# Shaping a nanobody against an HTH cro/C1-type domain

The target was an HTH cro/C1-type domain-containing protein from Bacillales.

Target sequence: MRKEVTFPKLRGAIASMGISQKGLVSLMEEKGLVITPSSLSNKINGERDFKRTEMQVISEILGESPVDLFFNVEYTNCVLKEMKSKTA

Starting nanobody, numbered sequentially along its chain: QVQLQESGGGLVQAGGSLRLSCAASGRTLPFNLMGWYRQAPGKERELVATIRLGGSANYADSVRGRFTIARDNAKNTVYLQMNSLNPEDTAVYYCNALLVGGDRDKPRFYWGQGTQVTVSS

Structure prediction before any mutation:
Amino acid sequence: MRKEVTFPKLRGAIASMGISQKGLVSLMEEKGLVITPSSLSNKINGERDFKRTEMQVISEILGESPVDLFFNVEYTNCVLKEMKSKTA
Amino acid sequence: QVQLQESGGGLVQAGGSLRLSCAASGRTLPFNLMGWYRQAPGKERELVATIRLGGSANYADSVRGRFTIARDNAKNTVYLQMNSLNPEDTAVYYCNALLVGGDRDKPRFYWGQGTQVTVSS
């Protein structure tokens, strides 16, 4: 669209599972990870970073790999994001 | 109500194979996600594999390439084919299912009672 959408695969997986973000928070708490709905929203919107444990738990809930949910587009368009960090 | 019942566990030699099954009863609609977790003595329960209603599967790194998950939505049953087993795969394997709840915003997990898998060296 006209504005770049953050984490499009993650958003699609949440939607296709039929879970609201509040529902996702509830399932994350069931897996032992406490997060508020506003914090989750900020992370999905790219305003805050996901922790590795959050990515793992979300991936388990959604049944998809963390690479596909959090890094898929960047990996396919750029070989390695960290290698793009101006080291040559 | 909803119950998950595992079967197919047992004792097997290293390098061998087992196939686990888990049948859901008490509900005819398919689950949004089904899968397997395992817990070895003294360790936390860990994800092994999951499969979405549409068939997309996800695997823990430790089992990728050796285990295959499949589901039969008509029977509300999930299977785990475990090949090239090694002693570190010894654990109680738990069936798990996620129900988003249809007409509610209260998604929840359901768990089976577990089935023992023991891999001897």

Every structure and binding effect described here was computed, and none was measured.

## CDR1 and the target loop around Ile19

The first step was Phe31Ile, in the binder's CDR1. Owing to this substitution, the complex was predicted to strengthen greatly, and the variant became the running best. The starting nanobody could not be placed reliably on the target, whereas this one could. Yet Ile31 made no lasting contact with the target, so contacts did not explain the gain. The smaller, branched side chain may have helped its loop settle.

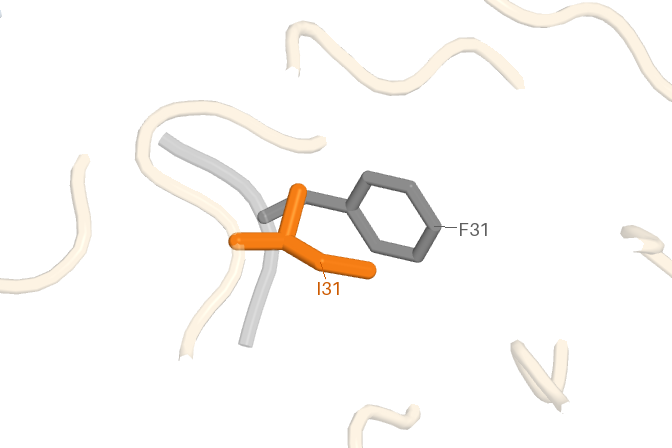
Phe31Ile, with the old side chain gray and the new one orange; target residues, blue in close-ups, are too distant to appear here. Here and below, any dashes link polar atoms that lie close in one sampled model; the discussion ignores those that don't recur across predictions.

Given Gly54Asp, Ser56Val and Arg104Pro, the binder was expected to bind about as before, so the running best stayed. Arg104 had hydrogen-bonded to the backbone of target Gly18 and Ile19. Proline gave up those bonds but still rested against target Ile19 and kept the main-chain bonds to target Ser20. In CDR2, Asp54 found no steady partner, Val56 only grazed the target, and Arg52 traded its bonds to target Ala13 and Ser16 for contact with target Gly63.

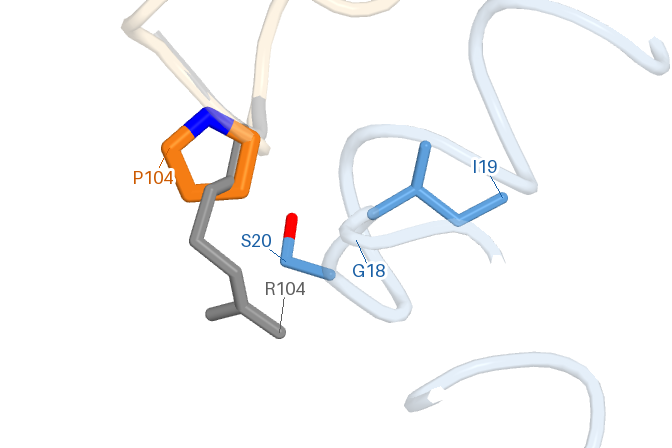
Arg104Pro beside target Gly18, Ile19 and Ser20.

Modelling Leu33Val, Arg104Gly and Phe109Trp suggested far poorer binding, with no dependable placement on the target. Binder Leu33 had covered target Met17 and Gly63, and Phe109 had lain against target Leu27, Lys31 and Ile61. Resizing both while putting a flexible glycine in CDR3 may have spoiled the fit, though no single substitution could be blamed.

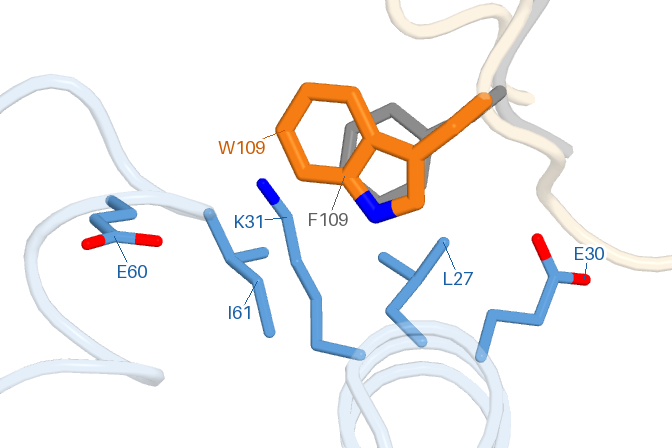
Phe109Trp among target Leu27, Glu30, Lys31, Glu60 and Ile61.

With Leu33Thr, Arg52Met, Arg104Phe and Phe109Arg, the complex was predicted to weaken sharply, and its arrangement became uncertain. Methionine could not reproduce the salt bridge from binder Arg52 to target Glu64. Threonine and arginine also put polar groups where Leu33 and Phe109 had met greasy target side chains, another plausible cost.

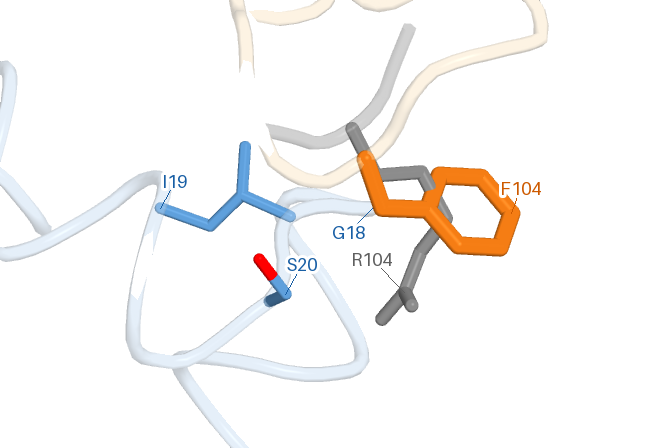
Arg104Phe near target Gly18, Ile19 and Ser20.

## CDR2 and the patch around target Met17 and Leu27

When the binder received Leu53Lys, Ala57Leu and Arg104Pro, it was predicted to bind better, and all three were carried forward. Lys53, like the leucine before it, had no steady target contact. Leu57 newly brushed target Gly63, and binder Ser56 gained a hydrogen bond to target Glu64. Pro104 again kept the main-chain bonds to target Ser20. Since that proline had also appeared in a neutral step, the gain could not be assigned to it alone.

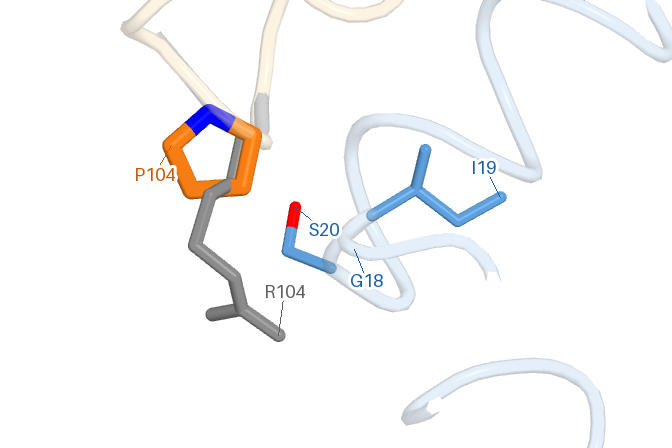
Arg104Pro alongside target Gly18, Ile19 and Ser20.

Calculations on Pro30Glu, Gly54Asp, Ser56Val and Leu98Ile suggested better binding, and this variant became the running best. Ile98 kept leucine's contacts with target Met17 and Leu27 and also reached target Ile61, so its shape may have suited this hydrophobic patch better. Val56 exchanged serine's hydrogen bond for packing against target Glu64. Asp54 skimmed target Ser16, while the binder's new Glu30 had no steady partner. The gain came even though binder Arg52 lost its bonds to target Ala13 and Ser16.

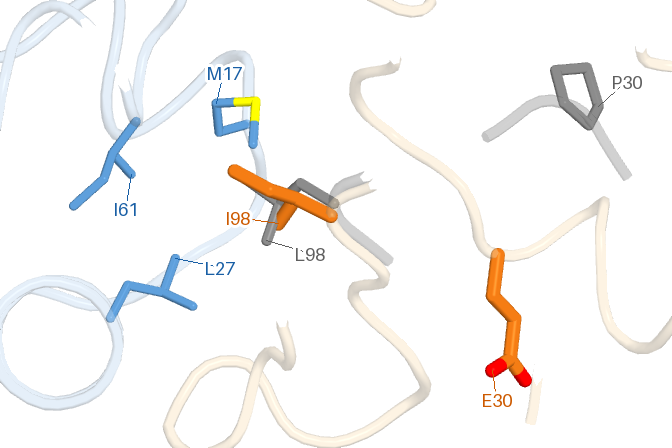
Leu98Ile and Pro30Glu, with target Met17, Leu27 and Ile61.

## CDR3 and the target helix from Lys22 to Lys31

Owing to Thr50Pro, Val100Thr, Pro107Lys and Arg108Leu, the modelled complex became far weaker and had no reliable arrangement. Binder Val100 and Pro107 had both leaned on target Ile19, with the proline also covering target Gly23 and Leu27. Polar replacements probably suited that surface poorly, and leucine could not keep Arg108's salt bridge to target Glu30.

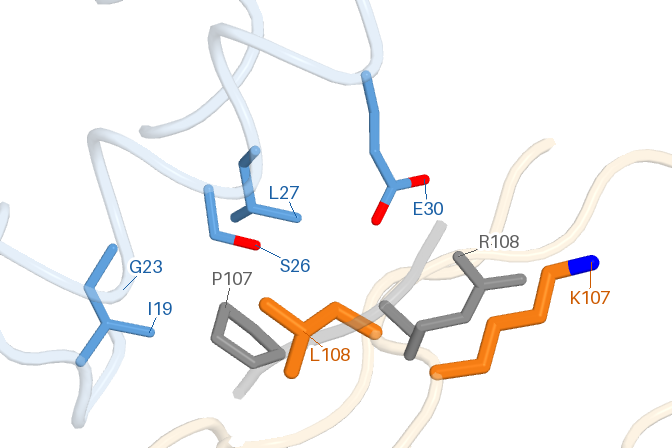
Pro107Lys and Arg108Leu laid onto the earlier design's pose, by target Ile19, Gly23, Leu27 and Glu30.

Given Asn32Thr, Val56Arg, Asn58Gln and Pro107Val, the binder was expected to bind far worse. Val107 kept proline's partners, and Arg56 even added a salt bridge to target Glu64. However, Thr32 lost asparagine's hydrogen bond to the backbone of target Met17, and binder Leu33 and Arg52 came away from that methionine. Binder Tyr37 also lost its bond to target Glu60. These losses apparently outweighed the new charge pair.

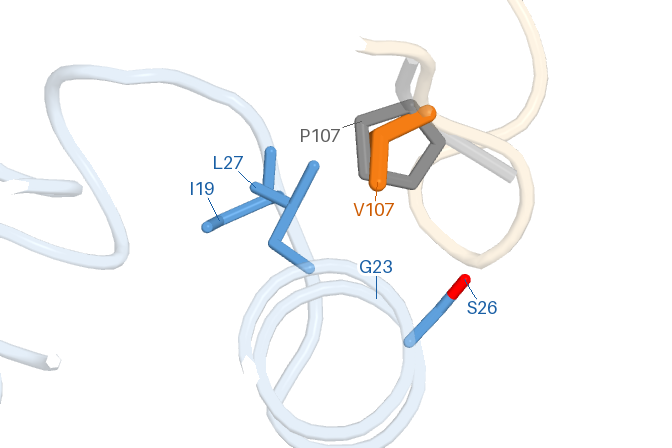
Pro107Val against target Ile19, Gly23, Ser26 and Leu27.

Modelling Leu33Phe, Arg52Asn, Asn58His and Phe109Trp pointed to much poorer binding. The larger rings of Phe33 and Trp109 reached target Ile61, but binder Ile98 lost hold of it. The short Asn52 gave up arginine's salt bridge to target Glu64, its bond to the backbone of target Leu62 and its contact with target Met17. His58 made only glancing contact. Extra aromatic bulk seemed a poor trade for CDR2's grip.

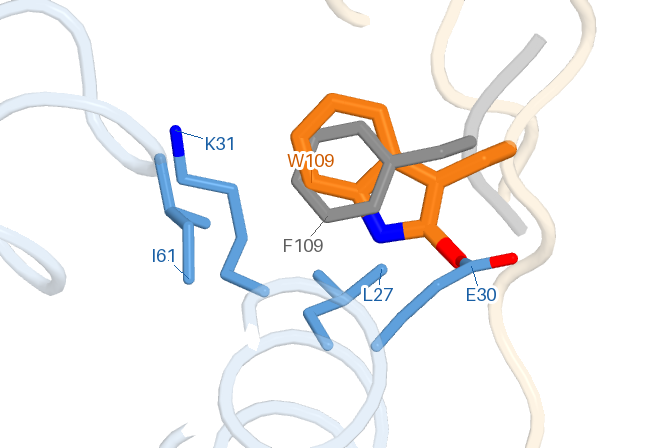
Phe109Trp beside target Leu27, Glu30, Lys31 and Ile61.

With Ile98Leu, Pro104Arg and Phe109His, the complex was predicted to weaken. Arg104 recovered its bonds to the backbone of target Gly18 and Ile19, but Leu98 no longer reached target Ile61. Where Phe109 had lain across target Leu27, Glu30 and Lys31, the smaller, more polar histidine hardly met the helix. The lost packing probably mattered more than the regained hydrogen bonds.

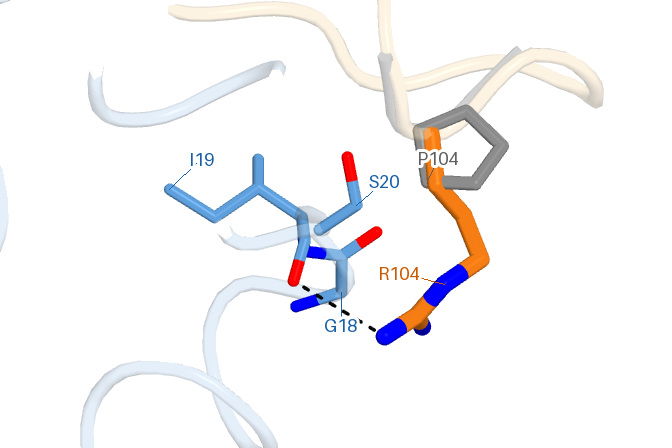
Pro104Arg with target Gly18, Ile19 and Ser20.

## Around target Ser20 and Lys22

Once given Leu33Pro, Thr50Pro, Ile98Val and Asp105Glu, the binder was predicted to bind much worse. The longer Glu105 formed a salt bridge with target Lys22 but dropped aspartate's hydrogen bond to target Ser20, and Val98 fell short of target Ile61. Binder Asn32 and Tyr37 also lost their bonds to target Met17 and Glu60, respectively, perhaps because the new prolines distorted the supporting backbone.

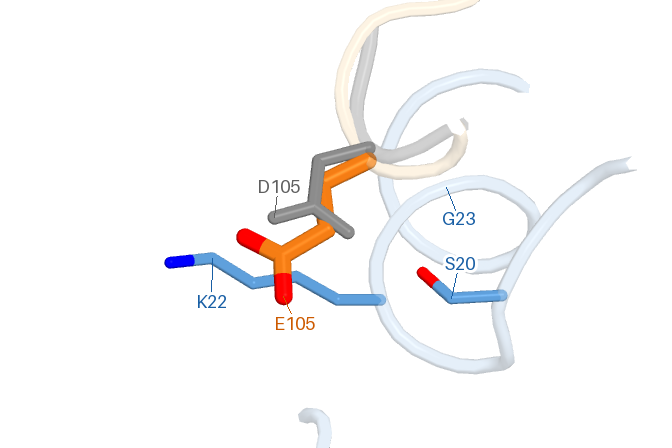
Asp105Glu near target Ser20, Lys22 and Gly23.

Calculations on Gly102Arg suggested essentially unchanged binding, and it was not kept. Neither residue made lasting contact with the target from this CDR3 position, which probably left room for a long, charged side chain.

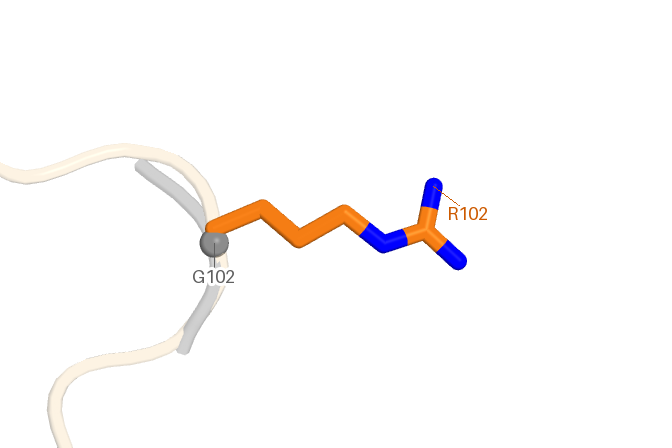
Gly102Arg, with no target residue near enough to draw.

Owing to Thr50Tyr, Val100Ile and Asp105Ser, the computed complex weakened greatly. Tyr50 gained a hydrogen bond to the backbone of target Gly63, and Ile100 extended valine's contact with target Ile19 to Met17 and Gly18. But Ser105 lost the bond to target Ser20, binder Tyr37 lost its bond to target Glu60, and Arg52 no longer nestled against target Met17 and Glu64. The larger residues may have won their contacts by displacing others.

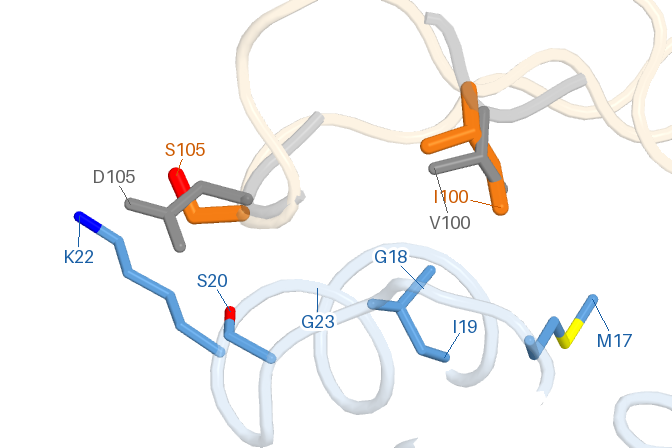
Asp105Ser and Val100Ile, with target Met17, Gly18, Ile19, Ser20 and Lys22.

Given Pro104Leu alone, the binder was expected to bind much as before, and proline stayed. Leucine likewise rested on target Ile19 and preserved the bonds to target Ser20. Those bonds used the binder's main chain, which would explain why the swap mattered so little.

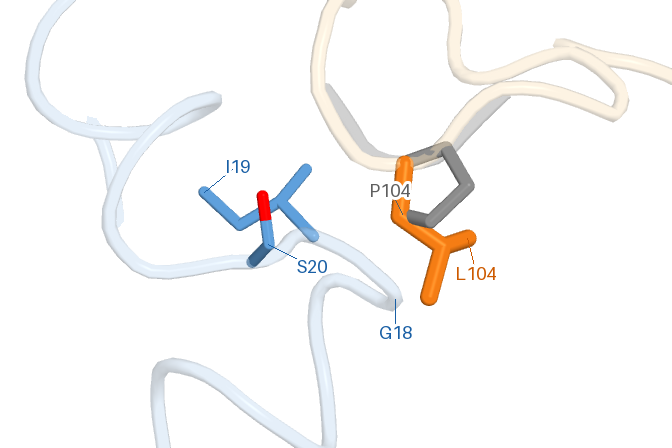
Pro104Leu next to target Gly18, Ile19 and Ser20.

## The target loop around Glu64

Modelling Leu29Ser, Lys53Arg, Val56Ile and Asn58Leu suggested little change in binding, so the running best stood. Binder positions 29 and 53 had no steady target contact before or after. Ile56 sat against target Glu64 as valine had, while Leu58 kept asparagine's contacts with target Gly63 and Glu64 and added Ser65. This loop seemed to accept several medium-sized side chains.

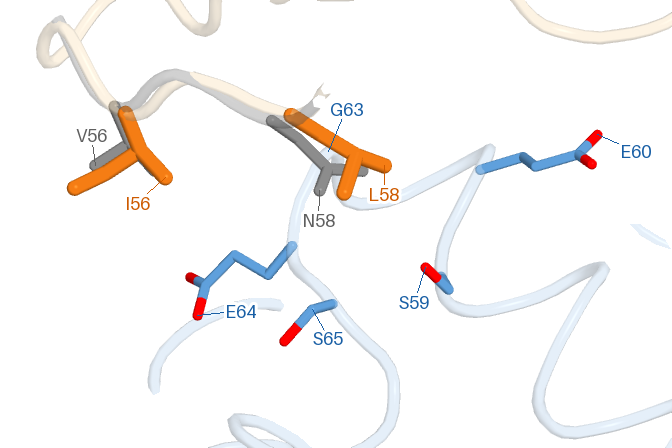
Asn58Leu and Val56Ile near target Gly63, Glu64 and Ser65.

## Across the CDR3 face and its neighbours

With Pro104Asp, Asp105Ile and Phe109Leu, the complex was predicted to weaken. Neither Asp104 nor Ile105 held on to the target, so their predecessors' contacts with target Ile19, Ser20 and Lys22 disappeared. Leu109 still met target Glu30 and Lys31 but lost Leu27. Even main-chain bonds, it appeared, needed side chains that kept the loop in place.

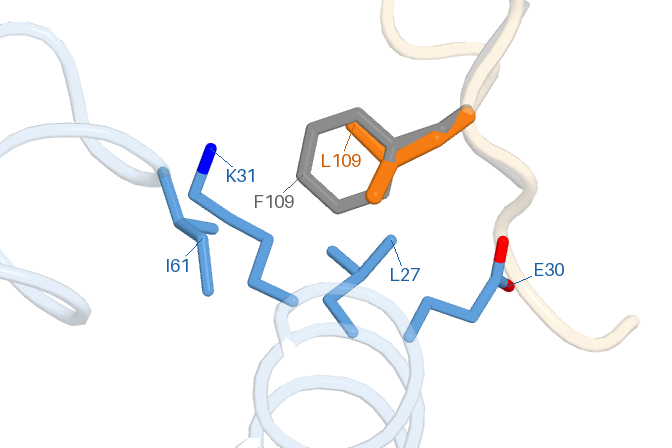
Phe109Leu with target Leu27, Glu30, Lys31 and Ile61.

When the binder received Asn32Ser, Ile98Ser, Val100Ser and Asp105Gly, it was expected to bind far worse and could not be positioned with confidence. Binder Ile98 and Val100 had together covered target Met17, Ile19, Leu27 and Ile61, a job for which small, polar serines were probably ill suited. Glycine also removed the side chain that had bonded to target Ser20.

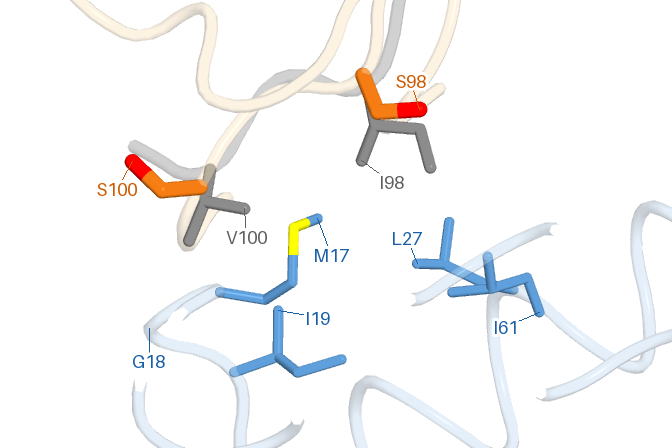
Ile98Ser and Val100Ser laid onto the earlier design's pose, by target Met17, Ile19, Leu27 and Ile61.

Calculations on Asn58Lys, Arg108Trp and Phe109Arg suggested far poorer binding, without a trustworthy structure for the complex. Tryptophan lacked the charge that had paired binder Arg108 with target Glu30. Arg109 put a positive charge where phenylalanine had met target Leu27 and Lys31, a likely mismatch for both a hydrophobic and a positive neighbour.

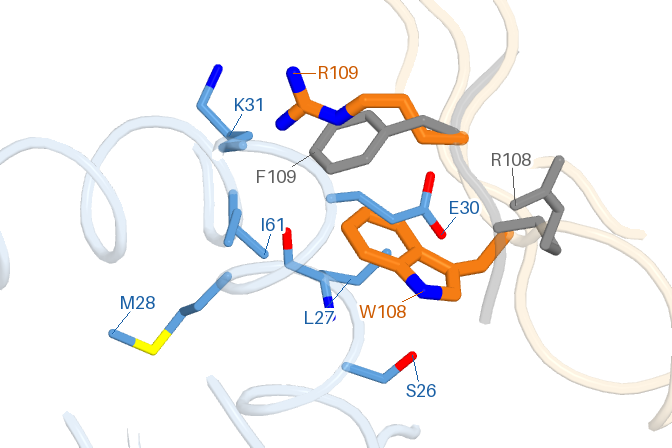
Phe109Arg and Arg108Trp laid onto the earlier design's pose, by target Leu27, Glu30, Lys31 and Ile61.

Owing to Asn32Tyr, Arg52Leu, Asp105Leu and Arg108His, the complex was predicted to weaken severely, and no convincing arrangement emerged. Each replaced residue had made a hydrogen bond or salt bridge, to target Met17, Glu64, Ser20 and Glu30 respectively. Disturbing them together probably left too little to orient the binder, although their separate costs remained unknown.

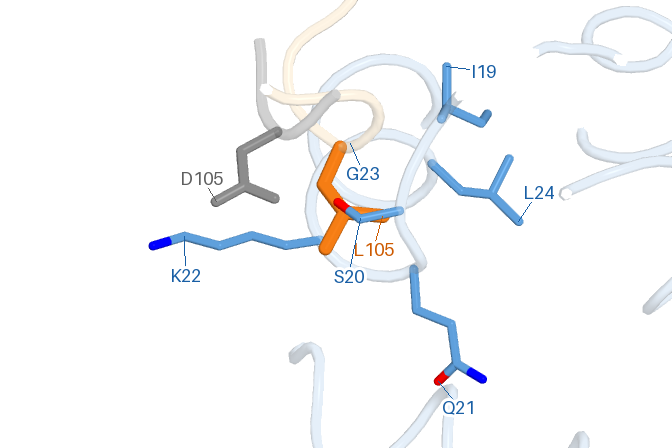
Asp105Leu laid onto the earlier design's pose, by target Ile19, Ser20, Lys22 and Gly23.

## The whole interface

The best design overall came from the sixth step and was predicted to bind far better than the start, with a confidently modelled interface. It carried Pro30Glu, Phe31Ile, Leu53Lys, Gly54Asp, Ser56Val, Ala57Leu, Leu98Ile and Arg104Pro.

Final sequence: QVQLQESGGGLVQAGGSLRLSCAASGRTLEINLMGWYRQAPGKERELVATIRKDGVLNYADSVRGRFTIARDNAKNTVYLQMNSLNPEDTAVYYCNAILVGGDPDKPRFYWGQGTQVTVSS

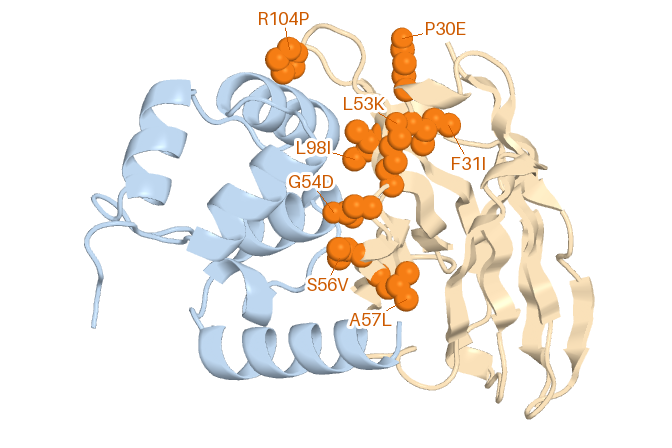
The final complex, with the target pale blue, the binder pale orange and side chains that differ from the start as orange spheres.

The predictions favored a binder that covered target Met17, Ile19, Leu27 and Ile61 with well-fitted hydrophobic side chains: Leu33, Ile98, Val100, Pro107 and Phe109. They also strongly preferred isoleucine to phenylalanine at binder position 31, despite its lack of steady target contact.

Around that core, they favored specific polar partners: Asn32 for the backbone of target Met17, Tyr37 for target Lys31 and Glu60, Arg52 for target Glu64 and the Leu62 backbone, Asp105 for target Ser20, and Arg108 for target Glu30. Binder position 104 accepted proline or leucine with its main chain bonded to target Ser20, and positions 56, 58 and 102 allowed some variety.

Because the setbacks all involved several substitutions, the warnings apply to patterns more than to single residues. The predictions argued against polar or charged residues on the hydrophobic patch, new prolines at binder positions 33 and 50, and extra bulk or salt bridges gained at the expense of the contacts around target Met17, Ser20 and Glu60.